# A minibinder against a cyanobacterial DUF1822 protein

The starting design is a 65-residue minibinder that lays its strands against a DUF1822 domain-containing protein from Cyanobacteriota. Every structure and effect described here comes from a computed prediction, and none is measured.

Target sequence: MTITNDTVWNNLSQLLDEIEPCRIAQQHLESCNYNIQGYWNSENRFYDRVTLLDSPTITLVNSAIGINQVNEKACPWIKLEFLLTPYNNSEDEEIGELTLVLDAQLNIIDENWCLDLDSPVVAISENAECDRQIEPILLT

Starting design: GLLTLKRDGYYLEYDYDDRRAQLKLPDEDAEVVDAVLYEDDDGNEWLVILYRDSDGRYRTRRIRL

Predicted complex (target, then binder):
Amino acid sequence: MTITNDTVWNNLSQLLDEIEPCRIAQQHLESCNYNIQGYWNSENRFYDRVTLLDSPTITLVNSAIGINQVNEKACPWIKLEFLLTPYNNSEDEEIGELTLVLDAQLNIIDENWCLDLDSPVVAISENAECDRQIEPILLT
Amino acid sequence: GLLTLKRDGYYLEYDYDDRRAQLKLPDEDAEVVDAVLYEDDDGNEWLVILYRDSDGRYRTRRIRL
Repeated sequence: MTITNDTVWNNLSQLLDEIEPCRIAQQHLESCNYNIQGYWNSENRFYDRVTLLDSPTITLVNSAIGINQVNEKACPWIKLEFLLTPYNNSEDEEIGELTLVLDAQLNIIDENWCLDLDSPVVAISENAECDRQIEPILLT
Repeated sequence: GLLTLKRDGYYLEYDYDDRRAQLKLPDEDAEVVDAVLYEDDDGNEWLVILYRDSDGRYRTRRIRL
């Protein structure tokens, strides 16, 4: 079964074209000068800053729209999932994944990162020399 | 102030400065491994969460407070 002529899917495709997902992601990376301030690695080590050294190629690989009911409020969201690959077009060197969640006003409210910190285009700040407030969080 | 996180199914509830908020986890099997309250260079406060998804991949999630 194909859904290419379904009105629902056509309207969703139009919405995605209008919001320009890859442009949103590119502008987000540019706005932080490709620095991710606050990043956990897979060994439970926290870094103050992780930097993407070259502008990555950003590919949209999945999108979703939904509504969360939170404390009697309907909270609409748009989720955009991206694959990040090196500028030099090496298909064997995936940098990682970025997911952005947008609110109804297209503000980014949530970021989800999974990066290959061994990639030659990813630089990390060792020993997270944060003299800022880093407070442990009580999990229950 | 004190930041607390509480797991409720697909949701992670957090309480910050006597305000309670929620965020949705990717699935019920996602494991929250650690979290910190972090202040960036511009003075913005972030909840920065390490979690392991159901595929076993570790991810950083950053929520501006």

The binder's N-terminal loop and first strand pair with the target's tail at Leu138 and Thr140. Strands 4 and 5 cover the target's Trp40 and Phe46, while strand 6 runs alongside its Asp110 to Cys114. Each candidate edits the binder and is compared with the baseline, the best design up to that point.

## Around the target's tail and the rim

What does L47R do on strand 5?

Result: The candidate comes out behind in the prediction and is dropped. Leu47 only grazes the target's Ile137, whereas arginine rests against it, and binder Ile63 loses contact with the target's Asp110. A charged side chain may be a poor substitute for leucine in this hydrophobic setting.

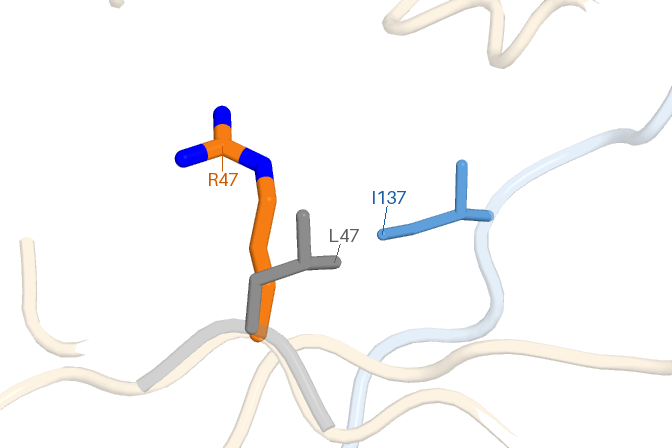
L47R beside the target's Ile137, with the old side chain gray, the new one orange and target residues blue. Each close-up shows one of several predicted models, with close polar atoms joined by dashes; the text follows the consensus of the predictions, so the two can differ.

How does L3N fare in the N-terminal loop?

Result: The prediction puts it about level, so the baseline stands. Asparagine gives up leucine's contact with the target's Ile137 but keeps the backbone hydrogen bond to its Leu138. That side-chain contact appears dispensable, as do those that binder Arg59 and Ile63 lose elsewhere.

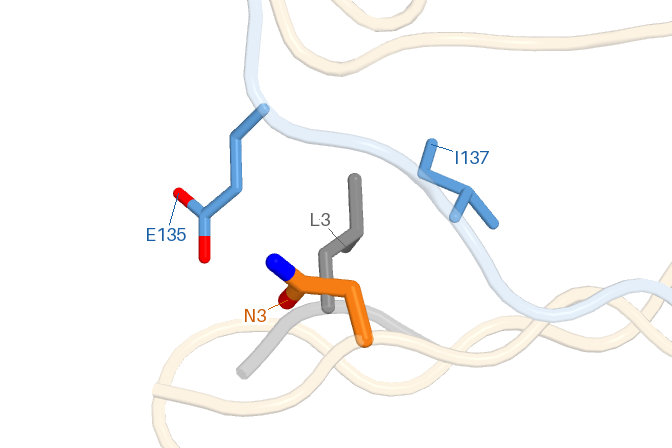
L3N with the target's Glu135 and Ile137.

What happens with R20P on strand 3?

Result: It comes out ahead in the prediction and becomes the baseline. Arg20 has no lasting contact with the target, and proline just brushes the target's Asn71. Binder Leu2 also gains contact with the target's Pro136. Proline restricts the backbone and might subtly reshape the binder, but the contacts alone do not explain the gain.

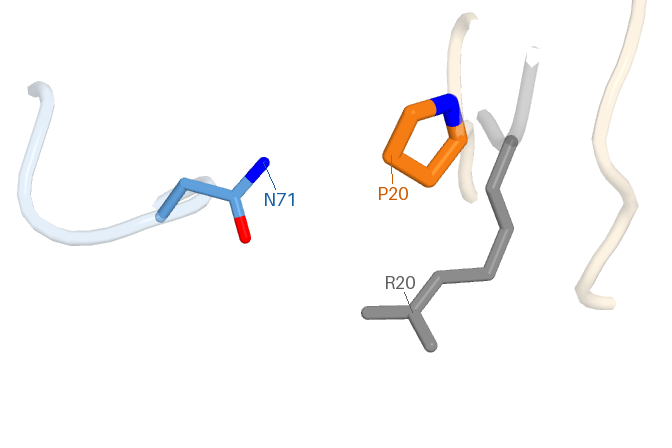
R20P near the target's Asn71.

What about L47A, which shortens the side chain on strand 5?

Result: This candidate falls far behind in the prediction and is discarded. Alanine, like leucine, only skims the target's Ile137. Contacts shift elsewhere: binder Leu5 gains some along the tail, but binder Arg62 loses the target's Ile36 and Gly38. Since arginine also does poorly at position 47, leucine's hydrophobic bulk may support the binder's own shape.

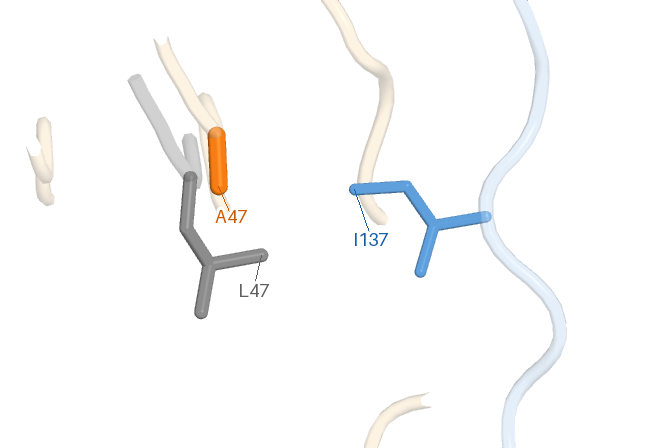
L47A next to the target's Ile137.

## The Trp40 patch and the N-terminal loop

How does D34R, a charge reversal on strand 4, compare?

Result: It makes little difference to the prediction and is not kept. Aspartate and arginine both lie against the target's Trp40, and neither forms a salt bridge with the target. The sign of the charge seems to matter little here.

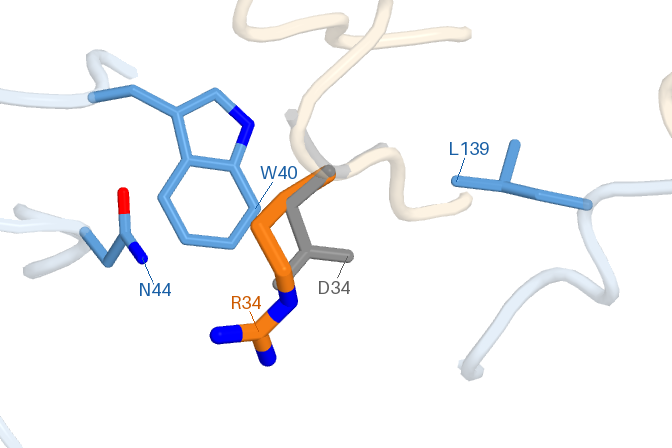
D34R with the target's Trp40, Asn44 and Leu139.

What follows from L50I on strand 5?

Result: The prediction places it behind, and Leu50 stays. Both side chains touch the target's Trp40 and Asn44, so the contacts offer no explanation. Isoleucine branches closer to the backbone and may fit less comfortably against the indole ring.

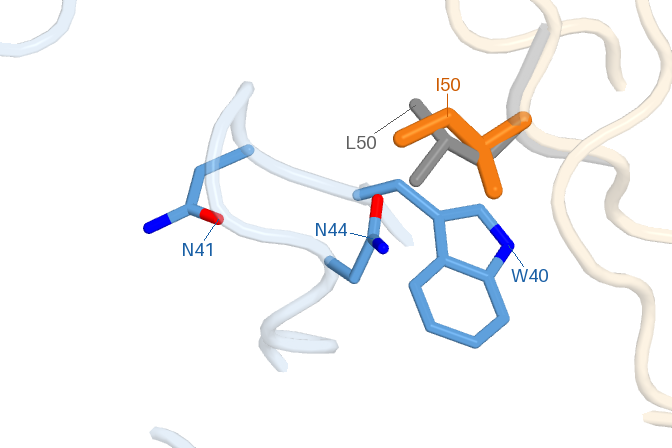
L50I among the target's Trp40, Asn41 and Asn44.

What does L3A do in the N-terminal loop?

Result: The candidate comes out behind in the prediction and is set aside. Alanine keeps the backbone bond to the target's Leu138 and loses the contact with its Ile137. Asparagine loses that same contact at no clear cost, so the cause probably lies elsewhere, perhaps in how a very small side chain affects the loop.

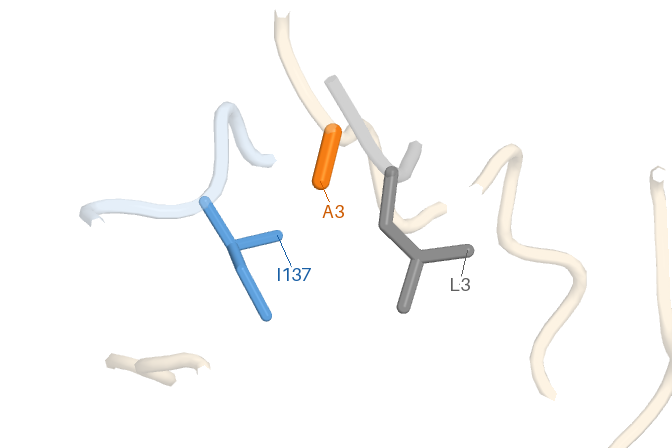
L3A beside the target's Ile137.

## Strands 5 and 6, facing Glu111 and Asn112

How does R62Y fare on strand 6?

Result: It lands far behind in the prediction, so Arg62 remains. Arginine touches the target's Ile36 and Trp113, hydrogen-bonds to the backbone of its Gln37 and Gly38, and forms a salt bridge with its Glu111. Tyrosine keeps the Gly38 bond, the Trp113 contact and backbone pairing with Glu111, but loses Ile36, Gln37 and the salt bridge. A rigid, neutral ring seems ill suited to a site lined with backbone oxygens and an acid.

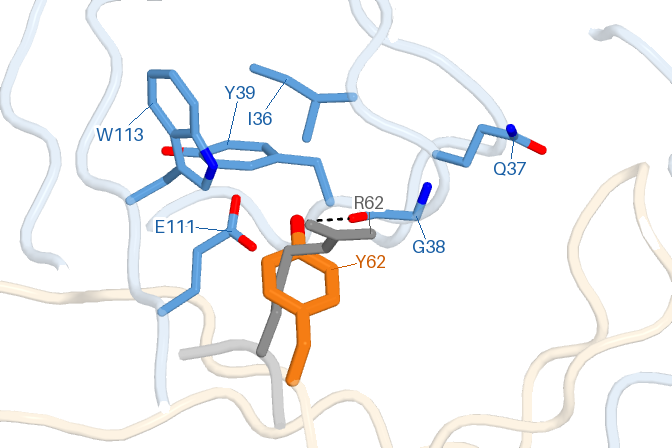
R62Y with the target's Ile36, Gln37, Gly38, Glu111 and Trp113.

What happens with Y51T on strand 5?

Result: The baseline holds, as this edit comes out behind in the prediction. Tyr51 leans against the target's Asn112 and hydrogen-bonds to it, while threonine makes no consistent target contact. It also has a hydroxyl but is probably too short to reach, and new contacts from binder Tyr38 and Asp41 to the target's Arg132 do not compensate.

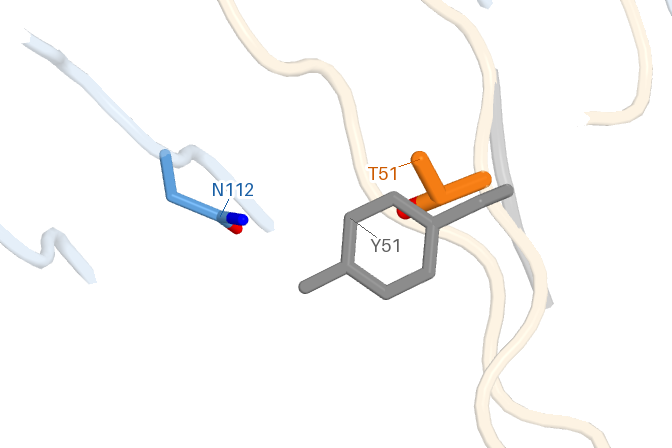
Y51T opposite the target's Asn112.

Where does R62K leave the design?

Result: It finishes about even in the prediction and is not adopted. Lysine retains the hydrogen bond to the backbone of the target's Gln37 and the pairing with its Glu111. It gives up arginine's salt bridge, Gly38 bond and close packing, so these appear optional. What arginine and lysine share, and tyrosine lacks, is a long, positive side chain that bonds to Gln37.

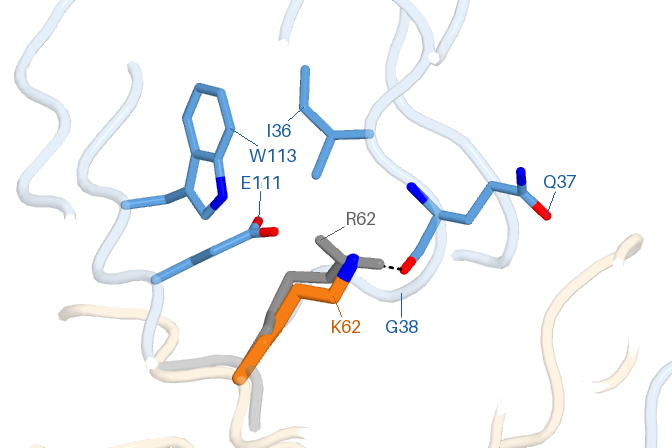
R62K with the target's Ile36, Gln37, Gly38, Glu111 and Trp113.

What does R59H do on the same strand?

Result: The candidate comes out ahead in the prediction and takes over as the baseline, keeping Pro20. Histidine preserves arginine's hydrogen bond and contact with the target's Asn112, while giving up the salt bridge to its Glu97 and the contact with its Cys114. Binder Arg61 now also meets Asn112, and binder Leu5 gains contacts with the target's Ile137 and Thr140. A compact polar ring may let the strands settle better than arginine does.

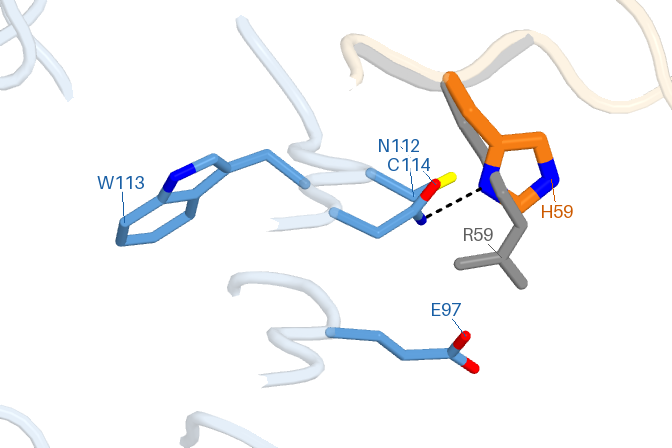
R59H with the target's Glu97, Asn112, Trp113 and Cys114.

How does R62V compare?

Result: In the prediction it trails by a wide margin, and it is dropped. Valine still pairs with and touches the target's Glu111, but loses arginine's salt bridge and its contacts with the target's Ile36, Gln37, Gly38 and Trp113. Binder Tyr38 also lets go of the target's Gly38 and the backbone of its Asp48. Like tyrosine, valine lacks both the charge and the Gln37 bond, which supports the idea that one or both matter.

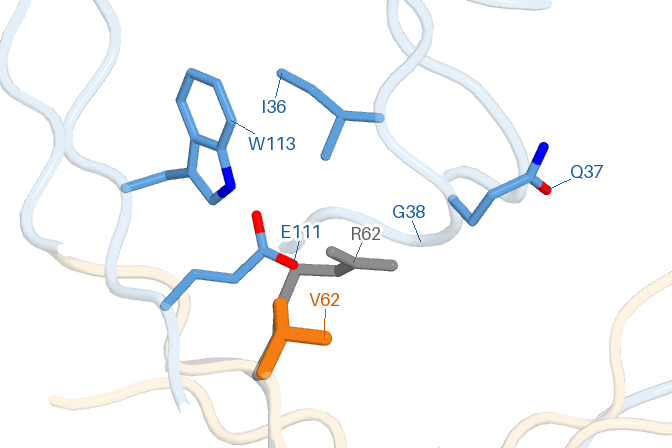
R62V with the target's Ile36, Gln37, Gly38, Glu111 and Trp113.

## Strands 4 and 6, between Trp40 and the tail

What comes of L37I on strand 4?

Result: The prediction is essentially unchanged, and Leu37 stays. Either residue pairs with the backbone of the target's Glu135 and touches both it and Ile137. Earlier branching seems acceptable here, unlike at binder position 50.

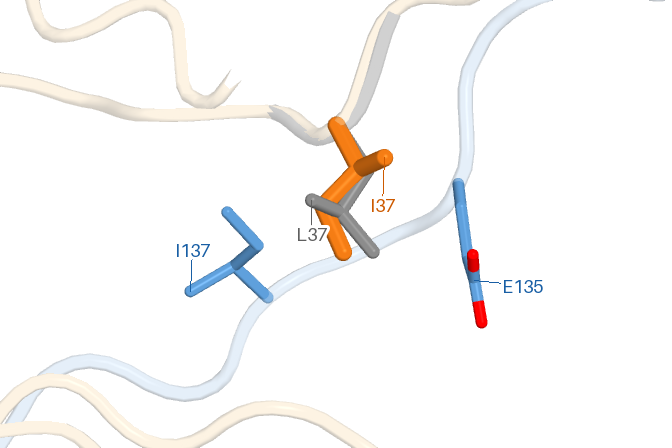
L37I against the target's Glu135 and Ile137.

How does Y38H fare at the next position?

Result: It runs level with the baseline in the prediction and is not carried forward. Both rings contact the target's Gln37, Gly38, Phe46 and Gln133. Tyrosine hydrogen-bonds to the backbone of the target's Asp48; histidine bonds to that residue's side chain and to the Gln37 backbone, and also touches Ile134. Either polar aromatic ring appears to serve.

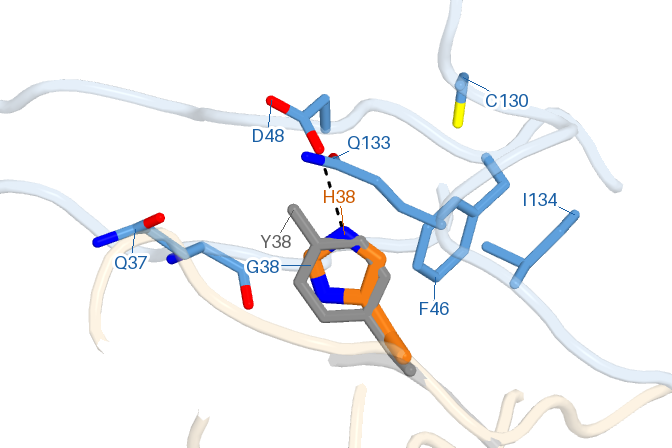
Y38H among the target's Gln37, Gly38, Phe46, Asp48, Gln133 and Ile134.

What does V32F do earlier on strand 4?

Result: This candidate comes out behind in the prediction and is left aside. Valine sits against the target's Leu139, which the larger phenylalanine only grazes. Binder Leu2, Leu5 and Ala35 each lose a contact with the target's tail, suggesting that the ring pushes that segment out of place.

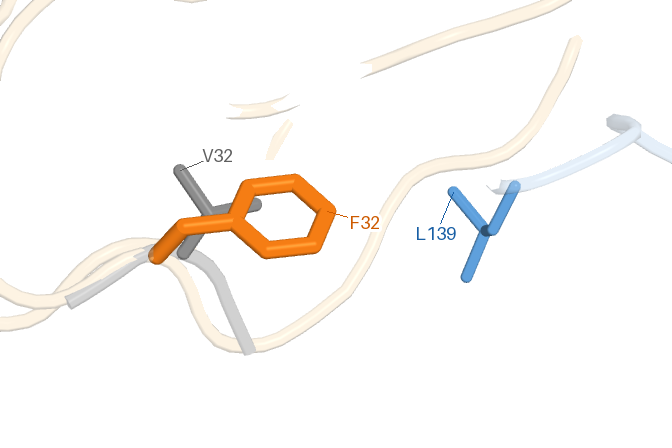
V32F beside the target's Leu139.

What about V33L on the same strand?

Result: Neither ahead nor behind in the prediction, it leaves the baseline in place. Valine and leucine both make only glancing contact with the target's Asn44 and Leu139. The position seems peripheral enough to accept an extra carbon.

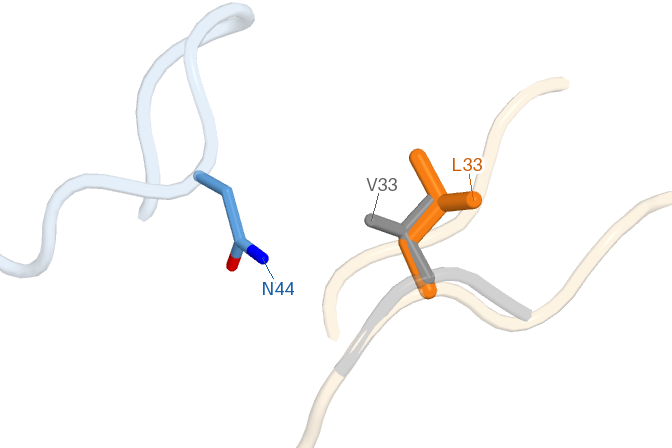
V33L near the target's Asn44.

What happens with T60F on strand 6?

Result: The prediction puts it far behind, so Thr60 is retained. Threonine touches the target's Tyr39, hydrogen-bonds to the backbone of its Trp40 and pairs with its Trp113. Phenylalanine keeps the pairing and touches all three aromatic residues, but cannot make the side-chain hydrogen bond. Binder Tyr38, Glu39 and Asp41 also lose contacts with the target's Gln133. The missing hydroxyl, the added bulk or both could be responsible.

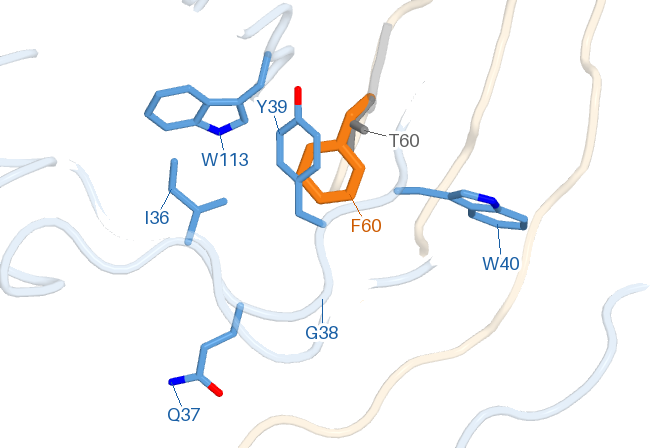
T60F with the target's Tyr39, Trp40 and Trp113.

How does A35I compare on strand 4?

Result: It comes out behind in the prediction, and Ala35 stays. Alanine nestles against the target's Ile137, whereas isoleucine only brushes that residue and the target's Trp40. Binder Leu3 and Leu5 both lose their backbone bonds to the target's Leu138. The larger side chain probably crowds the tail and disrupts its pairing.

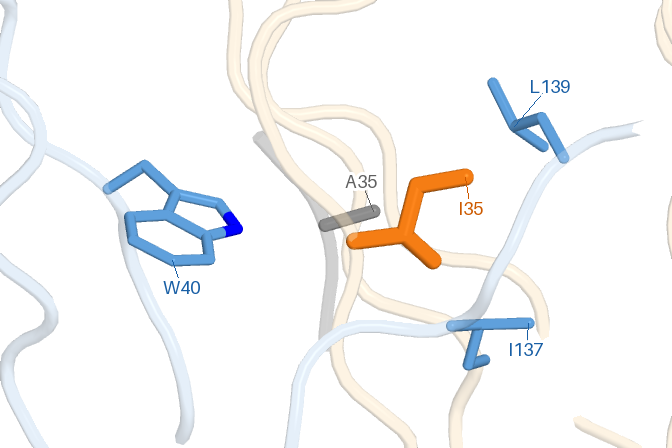
A35I with the target's Trp40, Ile137 and Leu139.

## The whole interface

The best design carries R20P/R59H. It comes out far ahead of the starting design in the prediction, and its interface is modelled with confidence.

Final design: GLLTLKRDGYYLEYDYDDRPAQLKLPDEDAEVVDAVLYEDDDGNEWLVILYRDSDGRYHTRRIRL

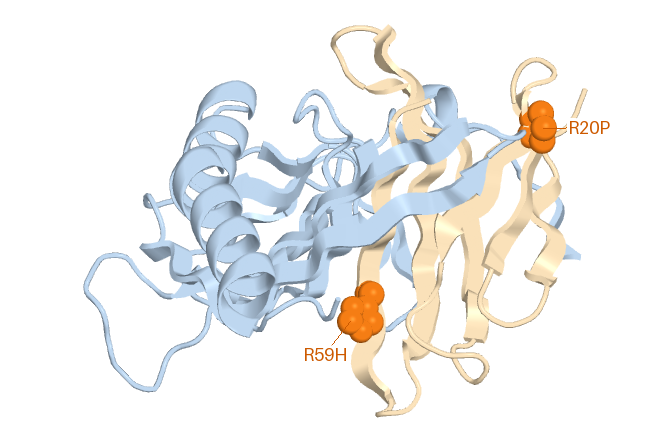
The final complex, with the target pale blue, the binder pale orange and the side chains changed by R20P/R59H shown as orange spheres.

The predictions favor a binder that pairs backbone to backbone with the target's tail, from Gln133 to Thr140, and with its Glu111 and Trp113. Near the tail, they favor small side chains, Val32 and Ala35, over bulkier ones that seem to disturb the pairing. Binder Val36, Val48 and Leu50 cover the target's Trp40 and Phe46 patch, with a polar aromatic ring at position 38. Leucine is preferred at positions 47 and 50, and proline over arginine at position 20, for reasons the contacts leave open.

Along the other side, the predictions favor Tyr51 and His59 against the target's Asn112, a small hydrogen-bonding threonine at position 60, and arginine or lysine at position 62 reaching the backbone of the target's Gln37. They disfavor tyrosine or valine at 62, phenylalanine at 60, threonine at 51 and alanine at 3. Binder positions 33, 34 and 37 tolerate the edits tried. Overall, fit and well-placed hydrogen bonds appear to count for more than added bulk or salt bridges.